A tyrosine on one helix of MAD2A, a mitotic spindle assembly checkpoint protein, marks a site that also takes in nearby strands and loops. The binder here is a nanobody modelled against that site. All structures and effects on binding are computed, and none has been checked by experiment.

Target sequence: MAKQAVRDQQGITLRGSAEIVAEFFSYGINSILYQRGIYPPETFTRVQKYGLTLLVTTDSELKNYLNNVVEQMKEWLCKCLVQRLVVVISSIESNEVLERWQFDIECDKTAKDESVPREKSQKAIQDEIRSVIRQITATVTFLPLLETACAFDLLIYTDKDLAVPEKWEESGPQFIANSEEVRLRSFTTTIHKVNSMVAYKIPFP

Starting nanobody: QLQLVESGGGLVQAGGSMRLSCAASRNIFPFQIGWHRQAPGKQRELVAKIANVNTVYADSVKGRFTISRDNTKNTVYLQMNSLKVEDTAVYYCAAYLRSTRETYWGQGTQVTVSS

Computed backbone of the complex, before any changes:
């Protein structure tokens, strides 16, 4: 007598994919702010995520700011409206852009039909995200030192039909006379794909 | 869209102290906020700036001035100690938002340091 196998894996929905990507940005931004020393290291606490020990902020104002941004990102990701998130690091004194971490987001708009499930295991997605976060850490080891007091800003690029903010291209790297770019690994949920890179100002020769 | 109102200026004796306040009309966390000053016949210069948790000071005020903020009151402060006659200027609060590349200025407050 044959038993029908119970399907224990369901496809990824657009909302589920948006939640995964938004979560990645929350941990990714925290990692960048910690690794680049934008906030003091004692203001971070250790958590286990993606099979890694990661650092997340305990600063209540930063935490609230990041939570608000991440929730807005989740809403836009559910609608395939987000094209890019950029973490800009700049000198406070001169306002010069020294470094930008860029995450380009592709969305399969056919996934808005929730009756067509997409299959990829949570573990496979988590493994890809782990690889990207580990590469962020590795890449930091050869970036130039940030020798002046710096601040960060988050820039979100959306479809041009969205009311505000308008479709902006960050021009920060364009005014960097000597910059380098490093491409990082990508991850995909099958619905969203995130391509990562960092651009940084090269010290004068 | 953002309004800034300075207060706390006035006349003070050299060696004295004064605290300036800059009240903002909304949440100031995403802004880089600072104080600039303009003495008669001189160009406006940065005095101090705070962004996120980091601060920057002009060399002429390091060790004497302290910038701080209270995000619950949407207010930035400049504590000025050991004031010198050369600190006499109109002090302006300014806020910069990179996403829009807009700078918002307050009306200014006069600080006069007498010898």
């Amino acid at each position: 007598m044959a038993k029908q196998a119970v399907r224990d894996q369901q496809g990824i929905t657009l909302r589920g994919s948006a939640e995964i990507v938004a979560e990645f940005f929350s941990y990714g931004i925290n990692s960048i702010l910690y690794q680049r020393g934008i906030y003091p290291p004692e203001t971070f606490t250790r958590v286990q995520k993606y099979g890694l020990t990661l650092l997340v902020t305990t600063d209540s104002e930063l935490k609230n700011y990041l939570n608000n941004v991440v929730e807005q990102m989740k809403e836009w990701l559910c609608k395939c409206l987000v094209q890019r998130l950029v973490v800009v690091i700049s000198s406070i004194e001169s306002n010069e852009v020294l470094e930008r971490w860029q995450f380009d987001i592709e969305c399969d708009k056919t996934a808005k039909d929730e009756s067509v499930p997409r299959e990829k295991s949570q573990k496979a997605i988590q493994d890809e995200i782990r690889s990207v976060i580990r590469q962020i850490t590795a890449t930091v080891t050869f970036l130039p030192l940030l020798e002046t007091a710096c601040a960060f800003d988050l820039l979100i690029y959306t479809d041009k039909d969205l009311a505000v903010p308008e479709k902006w291209e960050e021009s920060g790297p364009q005014f960097i006379a000597n910059s380098e770019e490093v491409r990082l690994r990508s991850f995909t949920t099958t619905i969203h794909k995130v391509n990562s890179m960092v651009a940084y100002k090269i010290p004068f020769p | 869209q953002l309004q800034l109102v300075e207060s706390g200026g006035g006349l003070v004796q050299a060696g004295g102290s004064m605290r300036l306040s800059c009240a903002a009309s909304r949440n100031i966390f995403p802004f880089q906020i600072g104080w600039h000053r303009q003495a008669p016949g001189k160009q406006r210069e940065l005095v101090a700036k705070i962004a996120n948790v980091n601060t920057v000071y002009a060399d002429s005020v390091k060790g004497r001035f302290t910038i701080s903020r209270d995000n619950t009151k949407n207010t930035v402060y400049l504590q000025m100690n050991s004031l010198k006659v050369e600190d006499t200027a109109v002090y302006y609060c300014a806020a910069y938002l990179r996403s829009t590349r807009e700078t918002y200025w307050g009306q200014g407050t006069q600080v006069t340091v007498s010898s």

Numbering is sequential along each chain and follows no antibody scheme. Each round mutates the baseline, the best nanobody so far, whose binding loops are CDR1, CDR2 and CDR3.

Problem 1. What does Phe29→His, in CDR1, do to binding?

Solution. It is expected to hurt badly. Phe29 rests against the target's helical Glu61, Leu62 and Tyr65, whereas the histidine variant has no reliable modelled placement. A smaller, more polar ring probably suits this patch poorly.

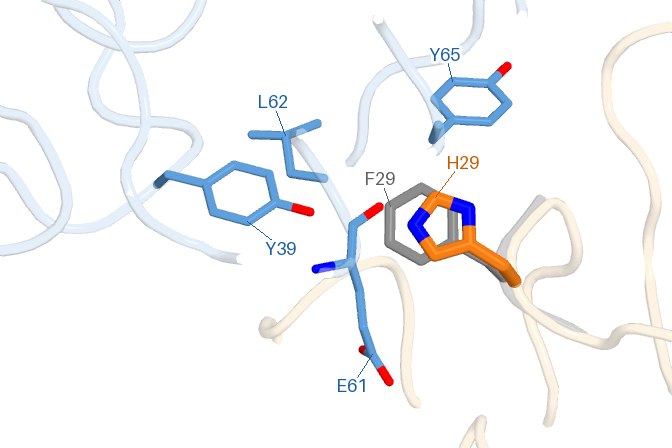
Phe29→His is overlaid on the baseline pose, with the old side chain gray, the new one orange, and target Glu61, Leu62 and Tyr65 blue. In every panel, a dashed line is a polar contact in that particular model; the description keeps to bonds found in a majority of the models.

Problem 2. How does Ala51→Ile, in CDR2, fare?

Solution. This should hurt greatly. Ala51 lies against target Ile92, and with isoleucine no convincing complex emerges. There may be room for little more than a methyl group.

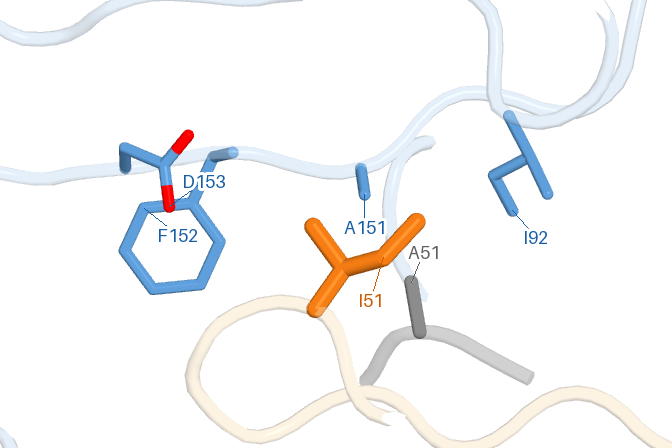
Ala51→Ile is shown with target Ile92, Ala151 and Phe152.

Problem 3. What follows from Thr55→Ser/Ser99→Arg, in CDR2 and CDR3?

Solution. The pair is expected to help, and both mutations enter the baseline. Thr55 grazes target Ala149, and Ser55 only brushes it and Ile92. Arg99 leans on target Leu155, which serine hardly reaches. The longer side chain may explain the gain, though neither mutation is tested alone.

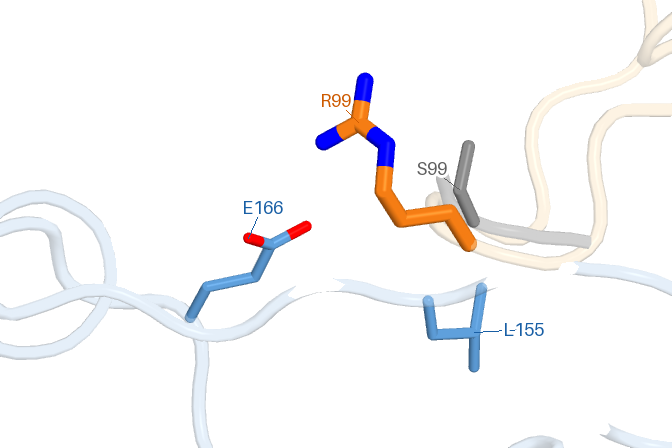
Ser99→Arg appears beside target Leu155 and Glu166.

Problem 4. What about Asn52→Ser/Asn54→Asp, both in CDR2?

Solution. Together they are expected to hurt severely. Asn52 sits against target Tyr39, Ala151 and Phe152 and hydrogen-bonds to the Phe152 backbone, while Asn54 bonds to the target backbone at Ile38 and Cys150. The variant cannot be placed reliably. Serine's shorter reach or aspartate's lack of a side-chain donor could be responsible.

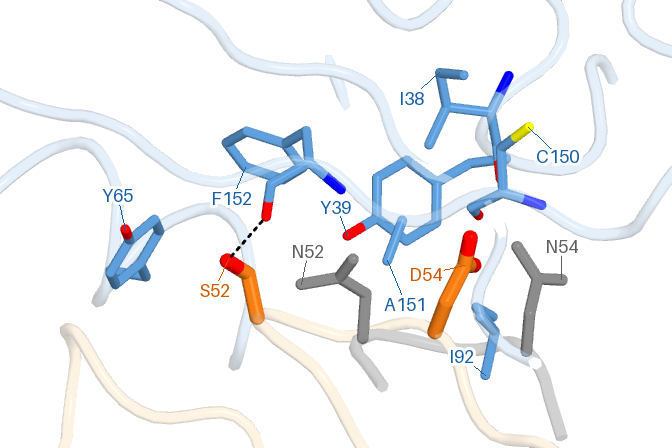
Asn52→Ser/Asn54→Asp is drawn with target Ile38, Tyr39, Cys150 and Phe152.

Problem 5. Does Pro30→Tyr/Arg99→Pro, in CDR1 and CDR3, help or hurt?

Solution. The prediction is that it hurts greatly. In the baseline, Pro30 skims target Asp153 and Arg99 meets target Leu155; afterwards the binding arrangement is uncertain. Tyrosine's bulk or proline's constraint on CDR3 might be the cause.

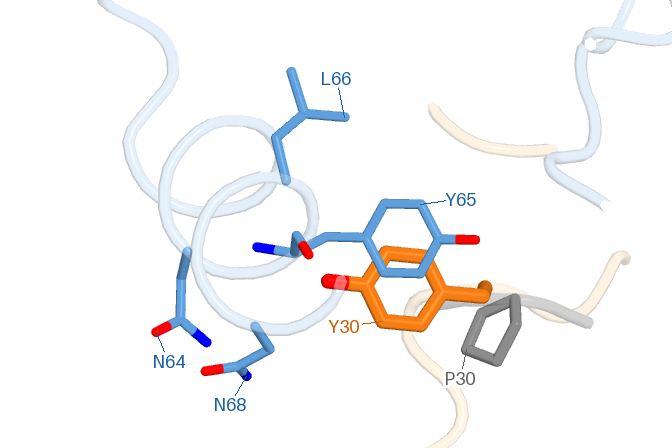
Pro30→Tyr is overlaid on the baseline pose near target Asn64, Tyr65 and Asn68.

Problem 6. What is the effect of Phe29→Tyr in CDR1?

Solution. It is expected to hurt badly. The ring keeps target Tyr65 but loses Glu61 and Leu62. New contacts from binder Ala51 to target Ala151 and binder Tyr96 to target Asn95 do not compensate. As with histidine, added polarity seems unwelcome.

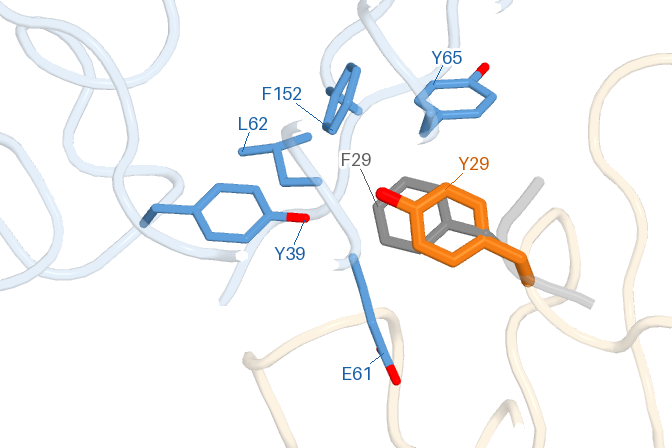
Phe29→Tyr is shown with target Glu61, Leu62 and Tyr65.

Problem 7. How does Val56→Arg/Arg98→Met, in CDR2 and CDR3, compare with the baseline?

Solution. This pair should hurt severely. Val56 touches target Ile92 and Glu93. Arg98 lies against target Val88, forms a salt bridge with Asp153, and hydrogen-bonds to Ser90 and the backbones of Asn95 and Pro173. The variant yields no dependable complex, and either replacement could be why.

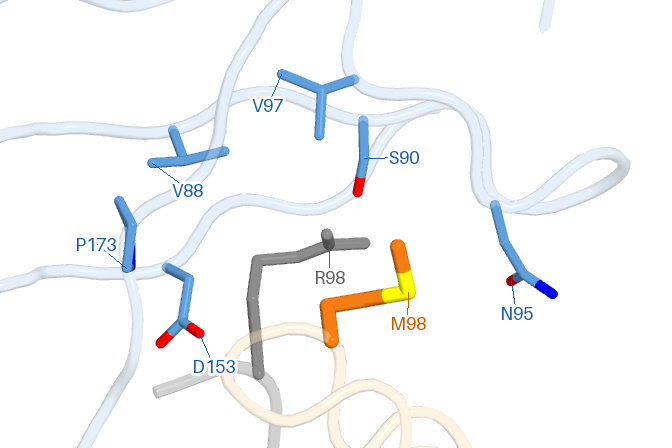
Arg98→Met appears among target Val88, Ser90, Asn95 and Asp153.

Problem 8. What does Arg98→Thr do alone in CDR3?

Solution. It is expected to hurt. Arginine's network gives way to a backbone hydrogen bond with target Gln174, while binder Tyr96 gains contact with target Asn95. Threonine presumably lacks the reach and charge that Asp153 favors.

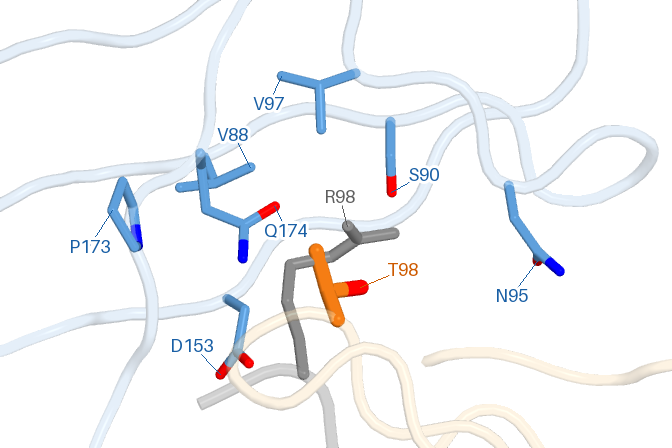
Arg98→Thr is drawn with target Ser90, Asp153 and Gln174.

Problem 9. What happens with Asn52→Ile in CDR2?

Solution. Isoleucine is predicted to hurt. It touches target Tyr65 and Phe152 but gives up Tyr39, Ala151 and the bond to the Phe152 backbone, which a hydrocarbon side chain cannot make. Binder Phe29 also loses target Leu62, and binder Arg98 its salt bridge, suggesting a wider disturbance.

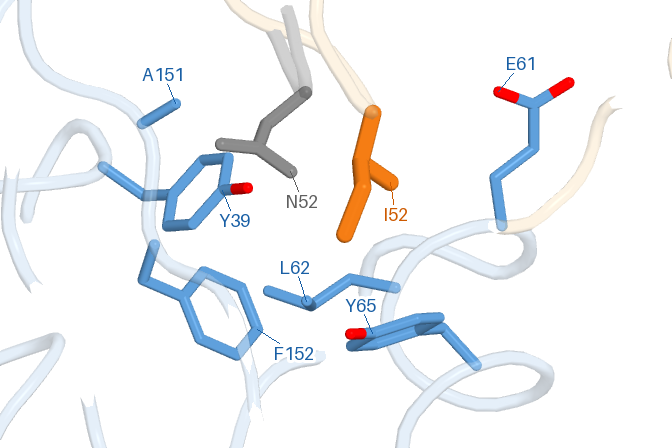
Asn52→Ile is shown with target Tyr39, Tyr65 and Phe152.

Problem 10. How does Thr100→Arg, in CDR3, fare?

Solution. Little change is expected, and the baseline stays. Neither side chain holds a steady contact with the target, so the added charge apparently finds no partner.

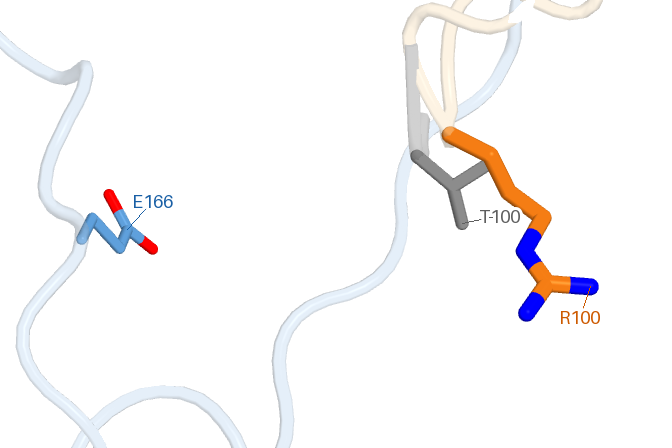
Thr100→Arg appears with target Glu166.

Problem 11. What follows from Asn54→Pro/Arg99→Ser, in CDR2 and CDR3?

Solution. The combination is expected to hurt greatly, leaving no trustworthy placement. Proline cannot reproduce the bonds from Asn54 to the target backbone at Ile38 and Cys150, and serine probably weakens the contact with target Leu155. This round cannot separate the two effects.

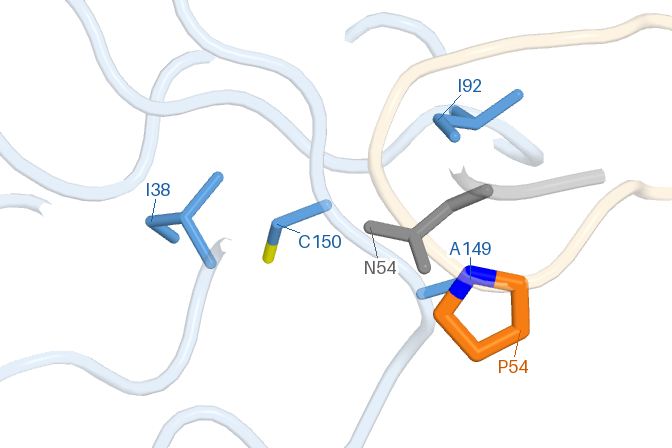
Asn54→Pro is overlaid on the baseline pose beside target Ile38 and Cys150.

Problem 12. Does Pro30→Asn, in CDR1, help or hurt?

Solution. It is expected to help, and it joins the baseline. Where proline only brushes target Asp153, asparagine settles against target Tyr65 and hydrogen-bonds to it. A compact amide plausibly suits that tyrosine, which offers both a ring and a polar group.

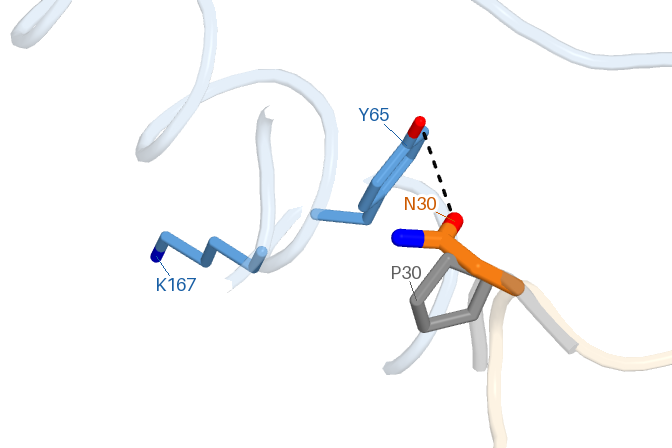
Pro30→Asn is drawn with target Tyr65 and Lys167.

Problem 13. What about Asn52→Tyr in CDR2?

Solution. This should hurt badly. Tyr52 keeps the contacts with target Tyr39 and Phe152, backbone bond included, so local contacts do not explain the result. Farther away, binder Arg98 loses its hydrogen bond to target Ser90, perhaps because the larger ring shifts the fit.

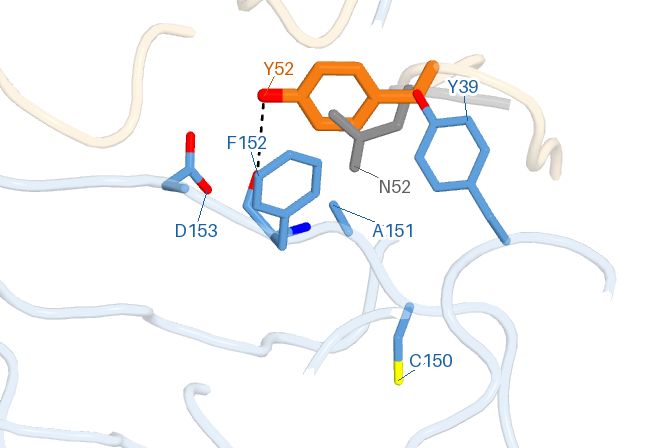
Asn52→Tyr is shown with target Tyr39, Ala151 and Phe152.

Problem 14. What is the effect of Phe29→Met/Arg101→Lys, in CDR1 and CDR3?

Solution. The pair is expected to hurt severely. Met29 retains target Tyr65 but not Glu61 or Leu62, and binder Asn30 no longer rests against Tyr65. Lys101 loses arginine's faint touch on target Pro173 and Gln174. The resemblance to round 6 implicates position 29 without isolating it.

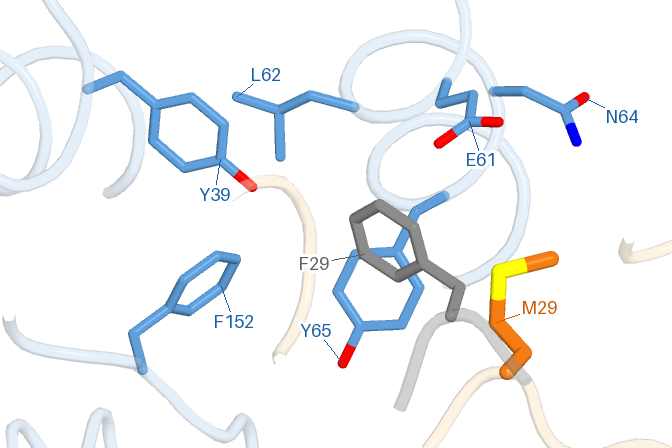
Phe29→Met appears beside target Glu61, Leu62 and Tyr65.

Problem 15. What happens with Thr100→Ile in CDR3?

Solution. Predicted binding is about the same, so Thr100 remains. Like threonine and arginine, isoleucine makes no lasting target contact here.

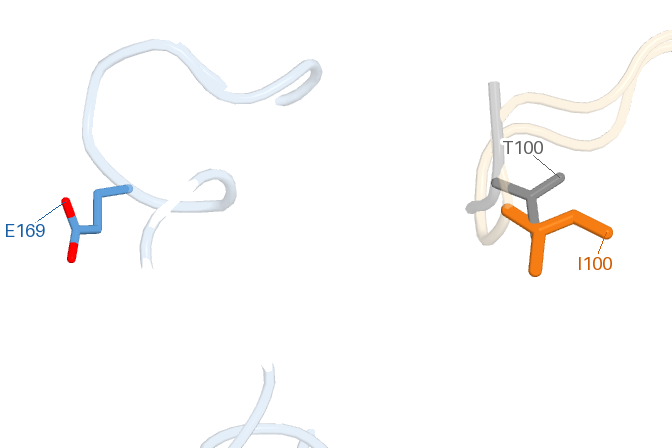
Thr100→Ile is drawn with target Glu169.

Problem 16. How does Gln32→Met, in CDR1, fare?

Solution. It is expected to hurt greatly. Gln32 lightly touches target Ser90, Ile92, Asn95, Ala151 and Asp153. Methionine settles on Ile92, while binder Arg98 loses its bond to the target's Asn95 backbone. Glutamine may support the polar surroundings of that arginine.

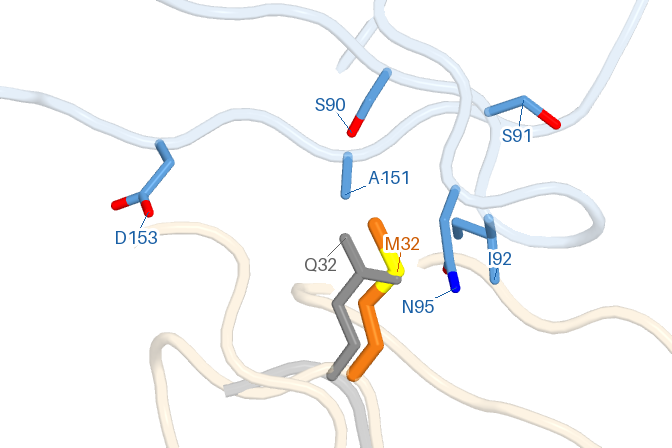
Gln32→Met is shown among target Ser90, Ile92, Asn95 and Asp153.

Problem 17. What does Lys49→Ile/Val56→Asn do in CDR2?

Solution. Together these should hurt badly. Lys49 lies along target Ile92 and bonds to its backbone, while Val56 meets target Ile92 and Glu93. The variant has no convincing placement, possibly through losing lysine's hydrogen bond, valine's nonpolar surface, or both.

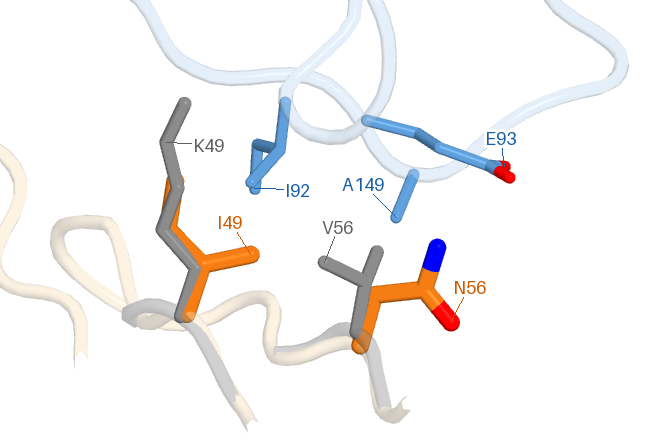
Lys49→Ile/Val56→Asn is overlaid on the baseline pose near target Ile92 and Glu93.

The best design of the series carries Pro30→Asn/Thr55→Ser/Ser99→Arg. Its interface is modelled with confidence, and it is predicted to bind far better than the start.

Final nanobody: QLQLVESGGGLVQAGGSMRLSCAASRNIFNFQIGWHRQAPGKQRELVAKIANVNSVYADSVKGRFTISRDNTKNTVYLQMNSLKVEDTAVYYCAAYLRRTRETYWGQGTQVTVSS

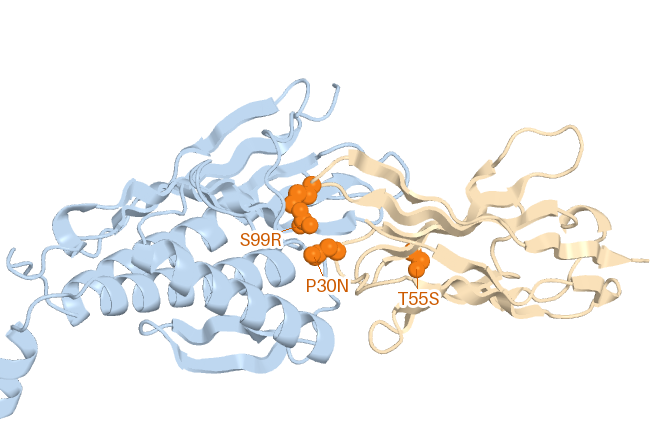
The whole complex shows the target in pale blue and the binder in pale orange, with side chains that differ from the start as orange spheres.

At the target's helix, the predictions favor phenylalanine at binder position 29 and asparagine at 30, both against target Tyr65. Binder Asn71, in the framework, bonds to target Glu61, though no round varies it.

In CDR2, they favor a small Ala51, with Lys49 and Val56 also surrounding target Ile92, and the amides of Asn52 and Asn54 bonding to the target's backbone. The evidence for positions 49, 54 and 56 comes only from paired mutations.

In CDR3, they favor the long, positive Arg98 reaching target Asp153, Ser90 and Asn95, apparently supported by Gln32 from CDR1. Binder Arg99, favored together with Ser55, lies against target Leu155 and Glu169 in the final model and bonds to the Glu169 backbone. Binder position 100 tolerates both replacements tried, without gain.

The predictions argue against polar rings at binder position 29, extra bulk at 51 or 52, methionine at 32, and a short, uncharged side chain at 98.